# Supplementary Note: Residue Changes at an Fv Interface on a MoaD/ThiS Family Protein

## The target surface and the starting design

The surface covered by the binder combines a greasy strand region, a few charged and polar side chains, and a neighbouring helix end that runs into a small-residue loop. It belongs to a MoaD/ThiS family protein from Planctomycetota, a family of small sulfur carriers with a ubiquitin-like fold. The binder is an antibody Fv, with chains VH and VL. Every structure described here was modelled, and every ranking was calculated from such models; nothing was measured in the laboratory.

Target sequence: MVFRVLIFGSLAHELSCASIAVDVPDNASVRDVNEALAASHPHKATFFRGARLAVNHSFRSADALLRAGDEIALVELVGGG

Starting design: VH: QVQLVQSGAEVKKPGSSVKVSCKASGGIISRLGISWVRQAPGQGLEWMGWILSTYGVVNYAQKFQGRVIITADESSNTAYMELNSLKSEDTAVYYCAKSMDLEKLGSPDHPNNGMDIWGQGTMVTVSS VL: DIVLTQTPLSLPVSLGDQASISCRSSQSLVNGDGNNLLHWYLQKPGQSPKLLIYKASNRASGVPDRFSGSGSGTDFTLKISRVEAEDLGVYFCSQNLHFPMFTFGAGTKLELK

Predicted structure:
Amino acid sequence: MVFRVLIFGSLAHELSCASIAVDVPDNASVRDVNEALAASHPHKATFFRGARLAVNHSFRSADALLRAGDEIALVELVGGG
Amino acid sequence: QVQLVQSGAEVKKPGSSVKVSCKASGGIISRLGISWVRQAPGQGLEWMGWILSTYGVVNYAQKFQGRVIITADESSNTAYMELNSLKSEDTAVYYCAKSMDLEKLGSPDHPNNGMDIWGQGTMVTVSS
Amino acid sequence: DIVLTQTPLSLPVSLGDQASISCRSSQSLVNGDGNNLLHWYLQKPGQSPKLLIYKASNRASGVPDRFSGSGSGTDFTLKISRVEAEDLGVYFCSQNLHFPMFTFGAGTKLELK
């Protein structure tokens, strides 16, 4: 499965992209997306492994399973900075 | 196909505010990244800011920070741009344009890096 | 900010002529995916801009094949193989390398001699 992970703010500016394409196995979890992001961006691997992902506008556990067509976004949390 | 229809022309005095509306049809406003762009008479185009309300994202060009407020109302399927403390140099045509479509992410033909659908424009004249 | 410089600012033509418009960027427009984030619009008199070319060389839906875009990095060109009356107006290049912000060239007016 391929997902385009939406990115915003300083991350989108730094990478000059609105999204990052990741290829994950069928029946992949949210954690698998974090690992795929880290693998494709080794200089930010710690950031991507710890990043909180929204799936279809809701934050999900790292073990949550993905379906083809799910909308995934890396949304920076308001209030911490 | 998405269409964007804007509110009518306005004449304003210096120091007042204007709020321009942009109603979407053929799509849901919260699923669209809506940019606002202005064009002074005989001049080029200037990006003012955008909203993607599904994710609560709003960004403004530095020039307009503090004077512009961009919002969206899902119940009326309408985006708004409010410009405060108007000056004569704010006389322009104001456009809304679709600069992202969440329903078309990942498509090889998706023009999320351009503005593919524009409103008809709203003339705002600031004069005493 | 990324500055886009268009040349010429005015381009007088006869119908049937080939036209060529240049857009130069103050920095490379290649993004993290390897795409050139340079777009072309036509604004006909009294109308809103319309997208012609996105990502340097891709024609938008409904745009005739007499329009073509080329270039990469900092130097880009829009060509019209045979100018028709409906092609008259102002052409803008635009970039959005630092999503979501756009900047625009000053425009090139395509007009009859």
């Amino acid at each position: 499965m391929v997902f385009r992970v939406l990115i915003f703010g300083s991350l989108a500016h730094e990478l000059s992209c609105a999204s990052i394409a990741v290829d994950v196995p069928d029946n992949a979890s949210v954690r698998d997306v974090n690992e795929a992001l880290a693998a494709s961006h080794p200089h930010k691997a710690t950031f991507f492994r710890g990043a909180r992902l929204a799936v279809n506008h809701s934050f999900r556990s790292a073990d949550a399973l993905l379906r083809a067509g799910d909308e995934i976004a890396l949304v920076e949390l308001v209030g911490g900075g | 196909q998405v269409q964007l229809v804007q509110s009518g022309a306005e004449v304003k005095k210096p120091g007042s505010s204007v709020k321009v509306s942009c109603k979407a049809s053929g799509g849901i406003i919260s699923r669209l990244g809506i940019s606002w762009v202005r064009q002074a008479p005989g001049q080029g185009l200037e990006w003012m800011g955008w909203i993607l309300s599904t994710y609560g994202v709003v960004n403004y060009a530095q020039k307009f920070q503090g004077r512009v407020i961009i919002t969206a109302d899902e119940s009326s399927n309408t985006a708004y741009m409010e410009l405060n403390s108007l000056k004569s140099e704010d006389t322009a045509v104001y456009y809304c344009a679709k600069s992202m479509d969440l329903e078309k992410l990942g498509s090889p033909d998706h023009p999320n890096n351009g503005m593919d659908i524009w409103g008809q424009g709203t003339m705002v004249t600031v004069s005493s | 900010d990324i500055v886009l410089t268009q040349t010429p600012l005015s381009l007088p033509v006869s119908l049937g002529d080939q036209a060529s418009i240049s857009c130069r960027s103050s920095q490379s427009l290649v993004n993290g995916d390897g795409n050139n984030l340079l777009h072309w619009y036509l604004q006909k008199p009294g109308q809103s801009p319309k997208l012609l070319i996105y990502k340097a060389s891709n024609r938008a839906s409904g745009v005739p094949d007499r329009f073509s875009g080329s270039g990469s990095g900092t130097d880009f060109t829009l060509k019209i193989s045979r100018v028709e009356a409906e092609d008259l107006g102002v052409y803008f290049c635009s970039q959005n390398l630092h999503f979501p912000m756009f900047t625009f060239g000053a425009g090139t007016k395509l007009e009859l001699k």

Residues are numbered sequentially along each chain, not by an antibody scheme. In the starting model, VH covered the strand side of the target. VH Tyr55 in CDR-H2 lay against target Leu6, Phe8, His57, Glu71 and Ala73 and hydrogen-bonded to Glu71. VH Arg31 formed a salt bridge with Glu71 and a hydrogen bond to His57. VH Leu52 and Val57 covered target Phe8, while VH Leu102 and Leu105 in CDR-H3 covered Leu6. VL sat over the helix end and loop: Asn31 bonded to the backbone of target Ser16, Leu97 touched Ser16, His98 met His13, and Phe99 met Ala18. VL Asp33 paired with target Arg4. This design was the first reference.

## VH Tyr55Trp

The first candidate carried Tyr55Trp in CDR-H2. It came out behind the reference in the prediction. The tyrosine had touched five target residues and hydrogen-bonded to Glu71, whereas the model could not place the tryptophan with any certainty. Tryptophan is bulkier and lacks tyrosine's hydroxyl group, which may explain the loss at a site that is part greasy and part acidic. Tyr55 stayed in the reference.

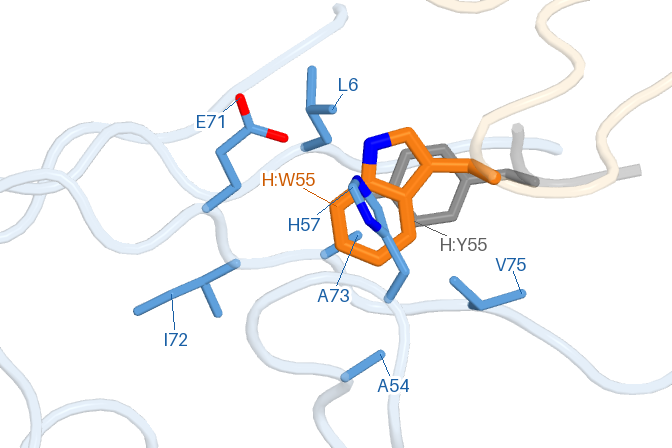
VH Tyr55Trp, with the old side chain in gray, the new one in orange and target residues including Leu6, His57, Glu71 and Ala73 in blue. Each close-up shows one of several predicted models, with close polar atoms joined by dashes; the text counts only contacts that most of the models share.

## VL Leu97Met + His98Gly

Two neighbouring CDR-L3 residues changed together, Leu97Met + His98Gly. Computed binding went up. Met97 kept the contact with target Ser16 and added a hydrogen bond to it from its own backbone, while Gly98 merely grazed His13, which the histidine had covered. Elsewhere, VL Leu37 now reached Ser16, and VL Phe99 reached Ala12 and Cys17. The gain plausibly reflects this broader contact rather than anything glycine's missing side chain did directly, but the two changes cannot be separated. Both were carried forward.

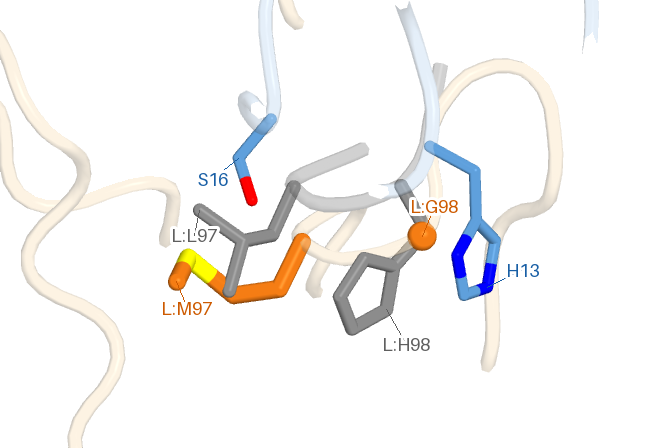
VL Leu97Met + His98Gly, shown with target His13 and Ser16.

## VL Asn31His + Gly98Glu

The next candidate combined Asn31His in CDR-L1 with Gly98Glu in CDR-L3. It scored far below the reference. Asn31 had used its side chain to hydrogen-bond to the backbone of target Ser16, and Gly98 had only brushed His13; neither replacement was modelled in a dependable position. Losing the compact amide of asparagine may have contributed, but the share of each change is unknown. The reference kept Asn31 and Gly98.

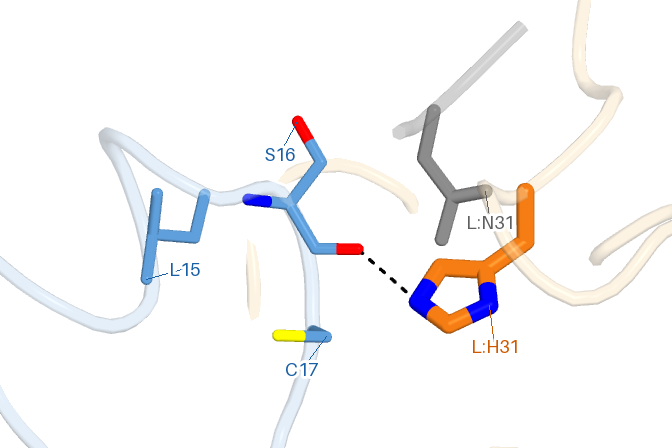
VL Asn31His, shown with target Leu15, Ser16 and Cys17.

## VH Thr54Ser

Thr54Ser, in CDR-H2, removed a single methyl group. This candidate came out ahead in the prediction. Thr54 had rested against target His57, and Ser54 made only marginal contact with it, so the listed contacts do not account for the improvement. A smaller side chain may simply suit this spot better. Ser54 joined the reference.

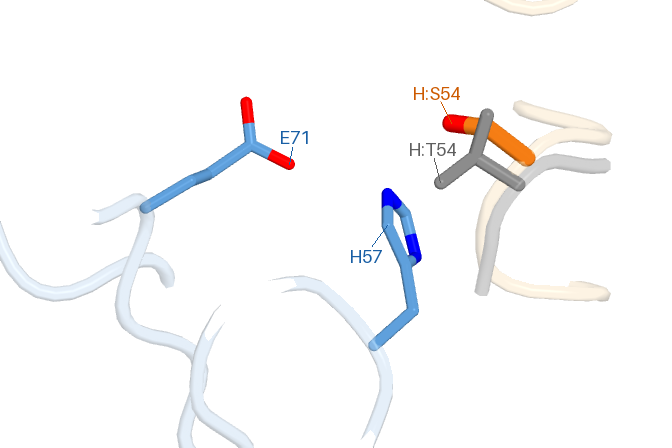
VH Thr54Ser, shown with target His57 and Glu71.

## VH Ser54Leu

The same position was then changed again, as Ser54Leu. The candidate was expected to be a much weaker binder than the reference. This happened even though Leu54 lay against target His57 more fully than serine had, VH Tyr55 picked up Val75, and VL Asn31 touched Ser16. A greasy, larger side chain may be poorly matched to the polar His57 and Glu71 nearby; at the least, added contact did not bring added predicted strength. Ser54 was retained.

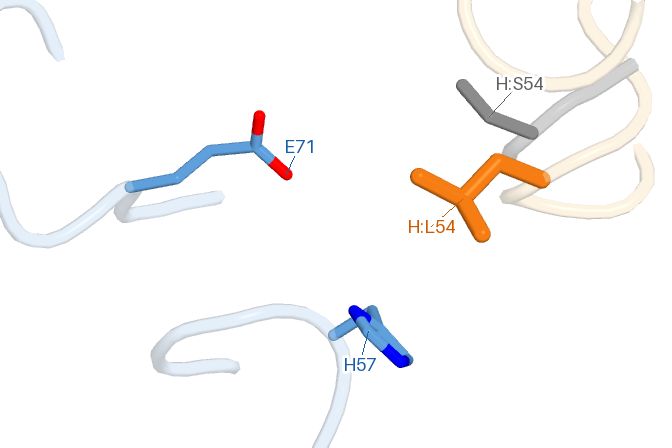
VH Ser54Leu, shown with target His57 and Glu71.

## VL Leu37Phe + Phe99Tyr

This candidate paired Leu37Phe in CDR-L1 with Phe99Tyr in CDR-L3. Computed binding went down sharply. In the reference, Leu37 touched target Ser16, and Phe99 covered Ala12, Cys17 and Ala18 while its backbone bonded with that of His13. Neither new side chain was positioned reliably. The larger ring at 37 may have crowded the small-residue loop, but the pair leaves the blame undivided. Both original residues stayed.

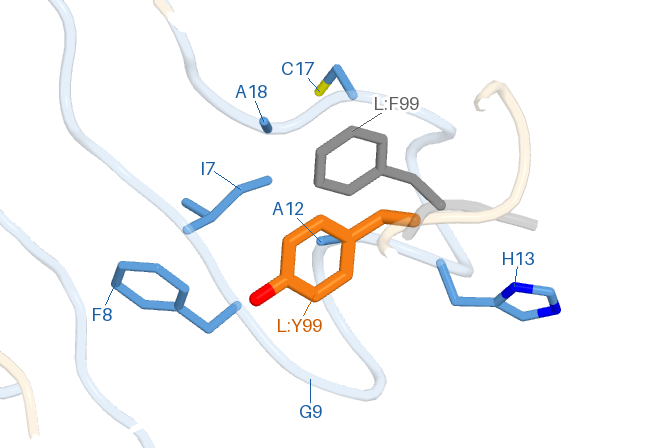
VL Phe99Tyr, shown with target residues including Ala12, His13, Cys17 and Ala18.

## VH Gly106Tyr

Gly106Tyr put a large aromatic side chain into CDR-H3. The candidate scored above the reference. Gly106 had hardly met target Arg4; Tyr106 covered both Phe3 and Arg4, and its side chain hydrogen-bonded to the backbone of Arg4. VL Asn31 also gained contact with Ser16. An aromatic ring with a hydroxyl group suits a greasy residue beside a charged one, which is a likely reason for the gain. As the only change made, it can take the credit, and Tyr106 was carried forward.

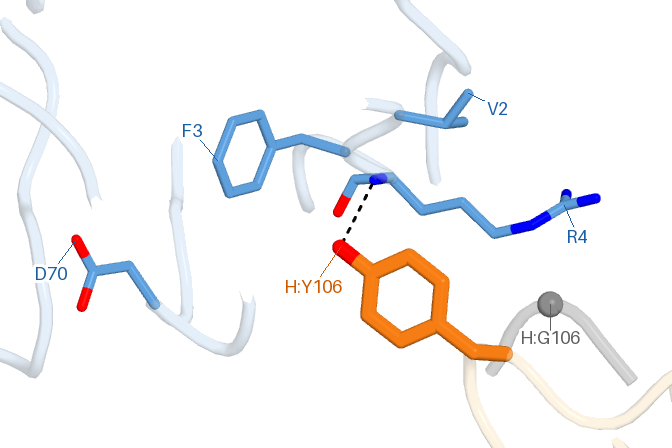
VH Gly106Tyr, shown with target Val2, Phe3, Arg4 and Asp70.

## VH Val57Trp + VL Gly98Leu

One change fell in each chain here: Val57Trp in CDR-H2 and Gly98Leu in CDR-L3. The prediction placed this candidate far behind. Both new side chains made more contact than the old ones, Trp57 with target Ile7 and Phe8, and Leu98 with His13. However, VH Leu52 lost its hold on Phe8. Tryptophan is much larger than valine and may have displaced its neighbour, though Leu98 could equally have done harm. Val57 and Gly98 remained.

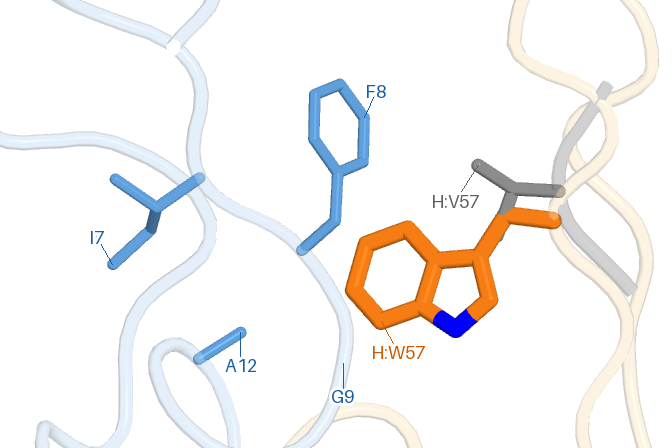
VH Val57Trp, shown with target Ile7, Phe8, Gly9 and Ala12.

## VH Tyr55His + VL Phe99His

Two aromatic residues became histidines, Tyr55His in VH and Phe99His in VL. Computed binding fell far below that of the reference. Tyr55 had covered target Leu6, Phe8, His57 and Ala73 and bonded to Glu71, and Phe99 had covered Ala12, Cys17 and Ala18. Neither histidine was given a trustworthy placement. Histidine is smaller and more polar than either residue it replaced, so weaker cover of these greasy surfaces is a reasonable inference for the pair. Neither change was kept.

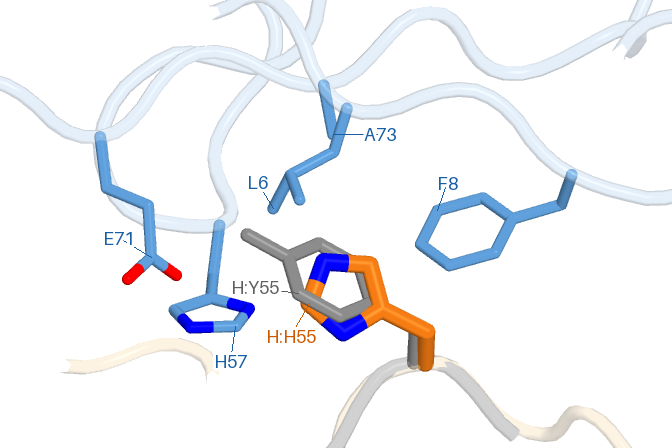
VH Tyr55His, with the variant laid onto the earlier design's pose, shown with target Leu6, Phe8, His57, Glu71 and Ala73.

## VH Tyr55Ala + VL Gly98Ala

Tyr55Ala in VH was combined with Gly98Ala in VL. This was expected to be a far weaker binder. Alanine at 55 has neither the ring that had covered Leu6, Phe8, His57 and Ala73 nor the hydroxyl group of tyrosine, and the model did not settle its position. Ala98 was equally uncertain, where glycine had just skimmed target His13. Loss of the tyrosine is the likelier cause, since it removed far more contact, but this candidate does not prove it. The reference was unchanged.

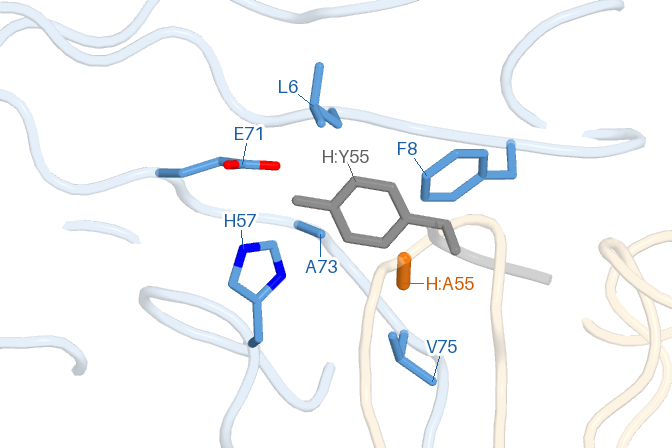
VH Tyr55Ala, shown with target residues including Leu6, Phe8, His57, Glu71 and Ala73.

## VH His110Tyr + VL Phe99Tyr

His110Tyr in CDR-H3 was joined by Phe99Tyr in CDR-L3. The candidate came out ahead of the reference. Tyr110 kept contact with target Arg4 but gave up the hydrogen bond His110 had made. VL Tyr99 still covered Ala12, Cys17 and Ala18, added Ser16, and shared a backbone-to-backbone hydrogen bond with His13. VH Met100 lost touch with Ala18. Tyrosine's mix of aromatic ring and polar hydroxyl may suit both places, though the gain belongs to the pair. Both changes entered the reference.

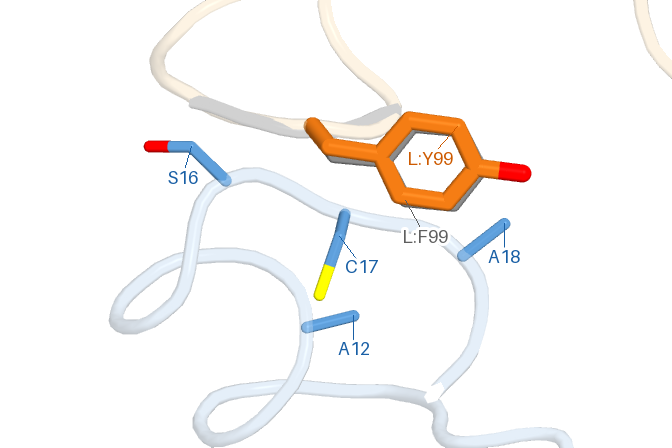
VL Phe99Tyr, shown with target Ala12, Ser16, Cys17 and Ala18.

## VL Asn31Tyr

Asn31Tyr was tried alone in CDR-L1. It scored far below the reference. Tyr31 touched target Ser16 and Cys17, but the asparagine's side-chain bond to the Ser16 backbone was gone, and VL Leu37 no longer reached Ser16. A bulky ring cannot stand in for a small amide here, which is the probable reason. Asn31 stayed.

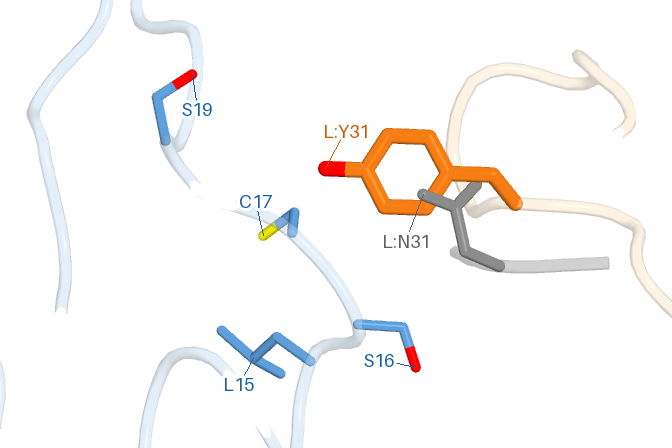
VL Asn31Tyr, shown with target Leu15, Ser16, Cys17 and Ser19.

## VL Met97Gln + Gly98Tyr

CDR-L3 was altered at adjacent positions by Met97Gln + Gly98Tyr. Computed binding dropped by a large margin. On contacts alone this looks surprising: Gln97 kept the backbone hydrogen bond to target Ser16 and added another bond to that residue, and Tyr98 covered His13. Against that, VL Tyr99 lost its contact with Ser16. The polar side chain at 97 or the bulk at 98 may have been unfavourable, and the contacts do not say which. Met97 and Gly98 were kept.

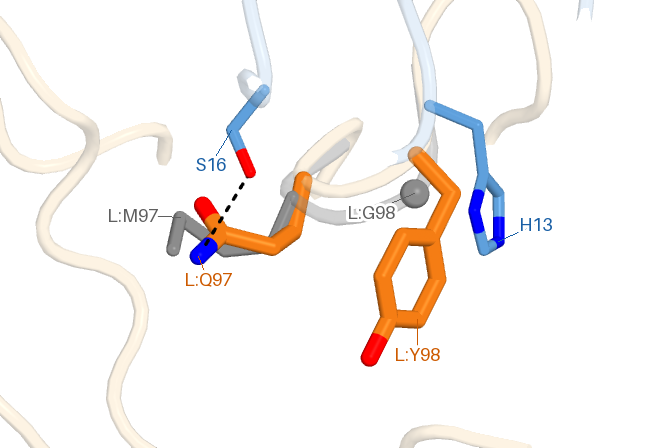
VL Met97Gln + Gly98Tyr, shown with target His13 and Ser16.

## VH Ser54Tyr + VL Asp33Tyr

A tyrosine was added to each chain, through Ser54Tyr in CDR-H2 and Asp33Tyr in CDR-L1. The candidate came out behind. Tyr54 covered target His57 and bonded to it through its own backbone; Tyr33 covered Cys17 and His41 and bonded to His41, where Asp33 had only glanced off Cys17. The hydrogen bond from VH Arg31 to His57 disappeared. That loss may have offset the new contacts, though neither change was tested alone. Ser54 and Asp33 remained.

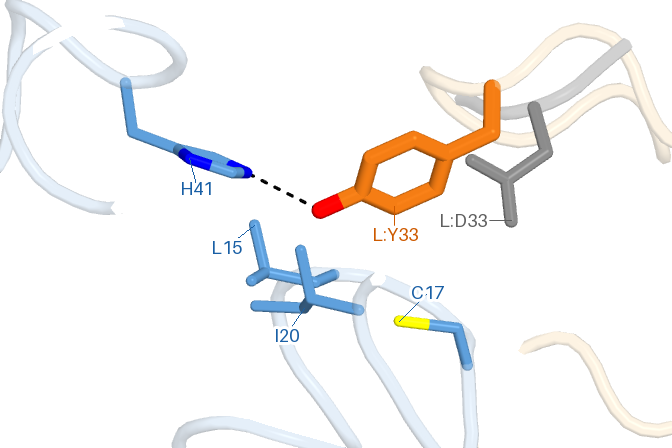
VL Asp33Tyr, shown with target Leu15, Cys17, Ile20 and His41.

## VH Glu103Asp

Glu103Asp shortened an acidic side chain in CDR-H3. The prediction put it level with the reference. Neither residue held a lasting contact with the target, and the charge was the same, so little difference would be expected. The hydrogen bond from VH Arg31 to target His57 was absent in this model, without a visible penalty. Glu103 was left in place.

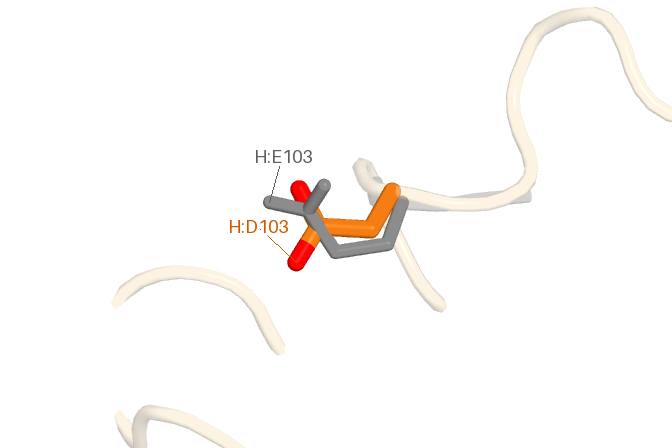
VH Glu103Asp, with no target residue close enough to be drawn.

## VL Asn31Tyr + Gly32Trp

Asn31Tyr returned, this time beside Gly32Trp in CDR-L1. This candidate was expected to bind far more weakly than the reference. Tyr31 again touched target Ser16 and Cys17 without the asparagine's hydrogen bond. Trp32 made only slight contact with Leu15 and Cys17, and VL Tyr99 lost Ala12. Asn31Tyr had already been costly alone, so it probably accounts for much of the deficit; the effect of Trp32 remains unclear. Neither change was adopted.

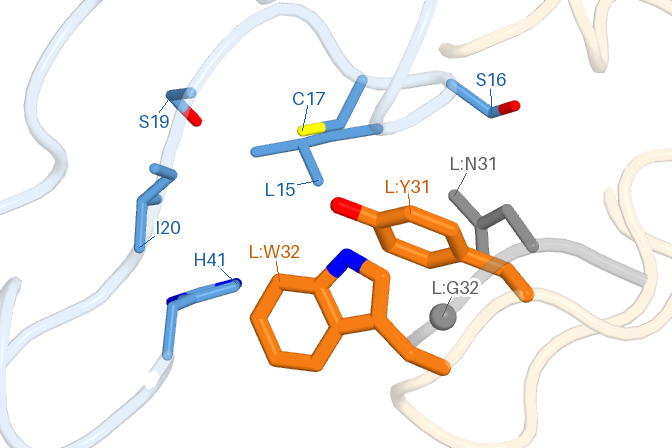
VL Asn31Tyr + Gly32Trp, shown with target residues including Leu15, Ser16, Cys17 and His41.

## The final design

The best design overall was the candidate that introduced VH His110Tyr + VL Phe99Tyr. Relative to the start it carried Thr54Ser, Gly106Tyr and His110Tyr in VH, and Leu97Met, His98Gly and Phe99Tyr in VL. It scored far above the starting design, with a confidently modelled interface.

Final design: VH: QVQLVQSGAEVKKPGSSVKVSCKASGGIISRLGISWVRQAPGQGLEWMGWILSSYGVVNYAQKFQGRVIITADESSNTAYMELNSLKSEDTAVYYCAKSMDLEKLYSPDYPNNGMDIWGQGTMVTVSS VL: DIVLTQTPLSLPVSLGDQASISCRSSQSLVNGDGNNLLHWYLQKPGQSPKLLIYKASNRASGVPDRFSGSGSGTDFTLKISRVEAEDLGVYFCSQNMGYPMFTFGAGTKLELK

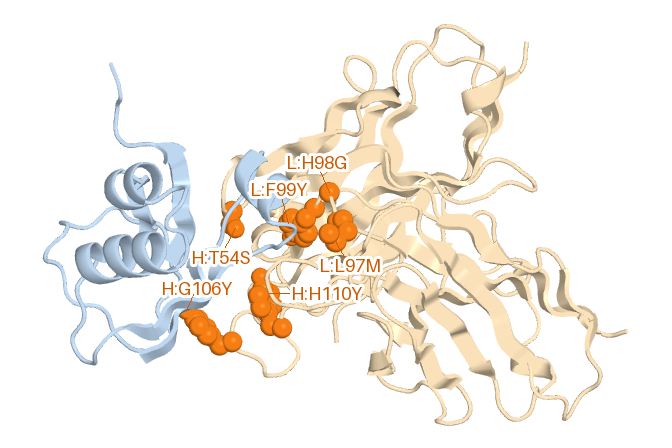
The whole final complex, with the target in pale blue, the binder in pale orange and the side chains that differ from the start as orange spheres.

## What this target wants from a binder

The predictions favor tyrosine at VH 55, over the greasy patch of target Leu6, Phe8 and Ala73 and next to His57 and Glu71. Tryptophan alone was worse there, and histidine and alanine each appeared in much weaker pairs. Beside it, VH 54 favors a small side chain: serine outscored threonine, leucine was far worse, and tyrosine fell behind in a pair. Valine at VH 57 is the safer choice over target Phe8, although tryptophan was tried only in combination.

Around target Phe3 and Arg4, an aromatic residue in CDR-H3 is favored. Tyr106 has the clearest support, having improved the prediction by itself. Tyr110 is promising, but its gain was shared with VL Tyr99.

On the helix end and loop, VL 31 calls for asparagine, whose side chain bonds to the backbone of target Ser16; tyrosine was far worse even alone. An aromatic residue suits VL 99, where phenylalanine and tyrosine both featured in good designs. Met97 and Gly98 improved the prediction together, and every later replacement of Gly98 came in a losing pair, so keeping both is prudent rather than proven. The same caution applies to Leu37.

What to avoid is bulk added merely to gain contact. Larger side chains at VH 54, VH 57, VL 31 and VL 98 often touched more of the target yet scored lower. Arg31, Leu52, Leu102 and Leu105 of VH also contact the target in the final model, but their side chains were never varied, so their importance remains an inference.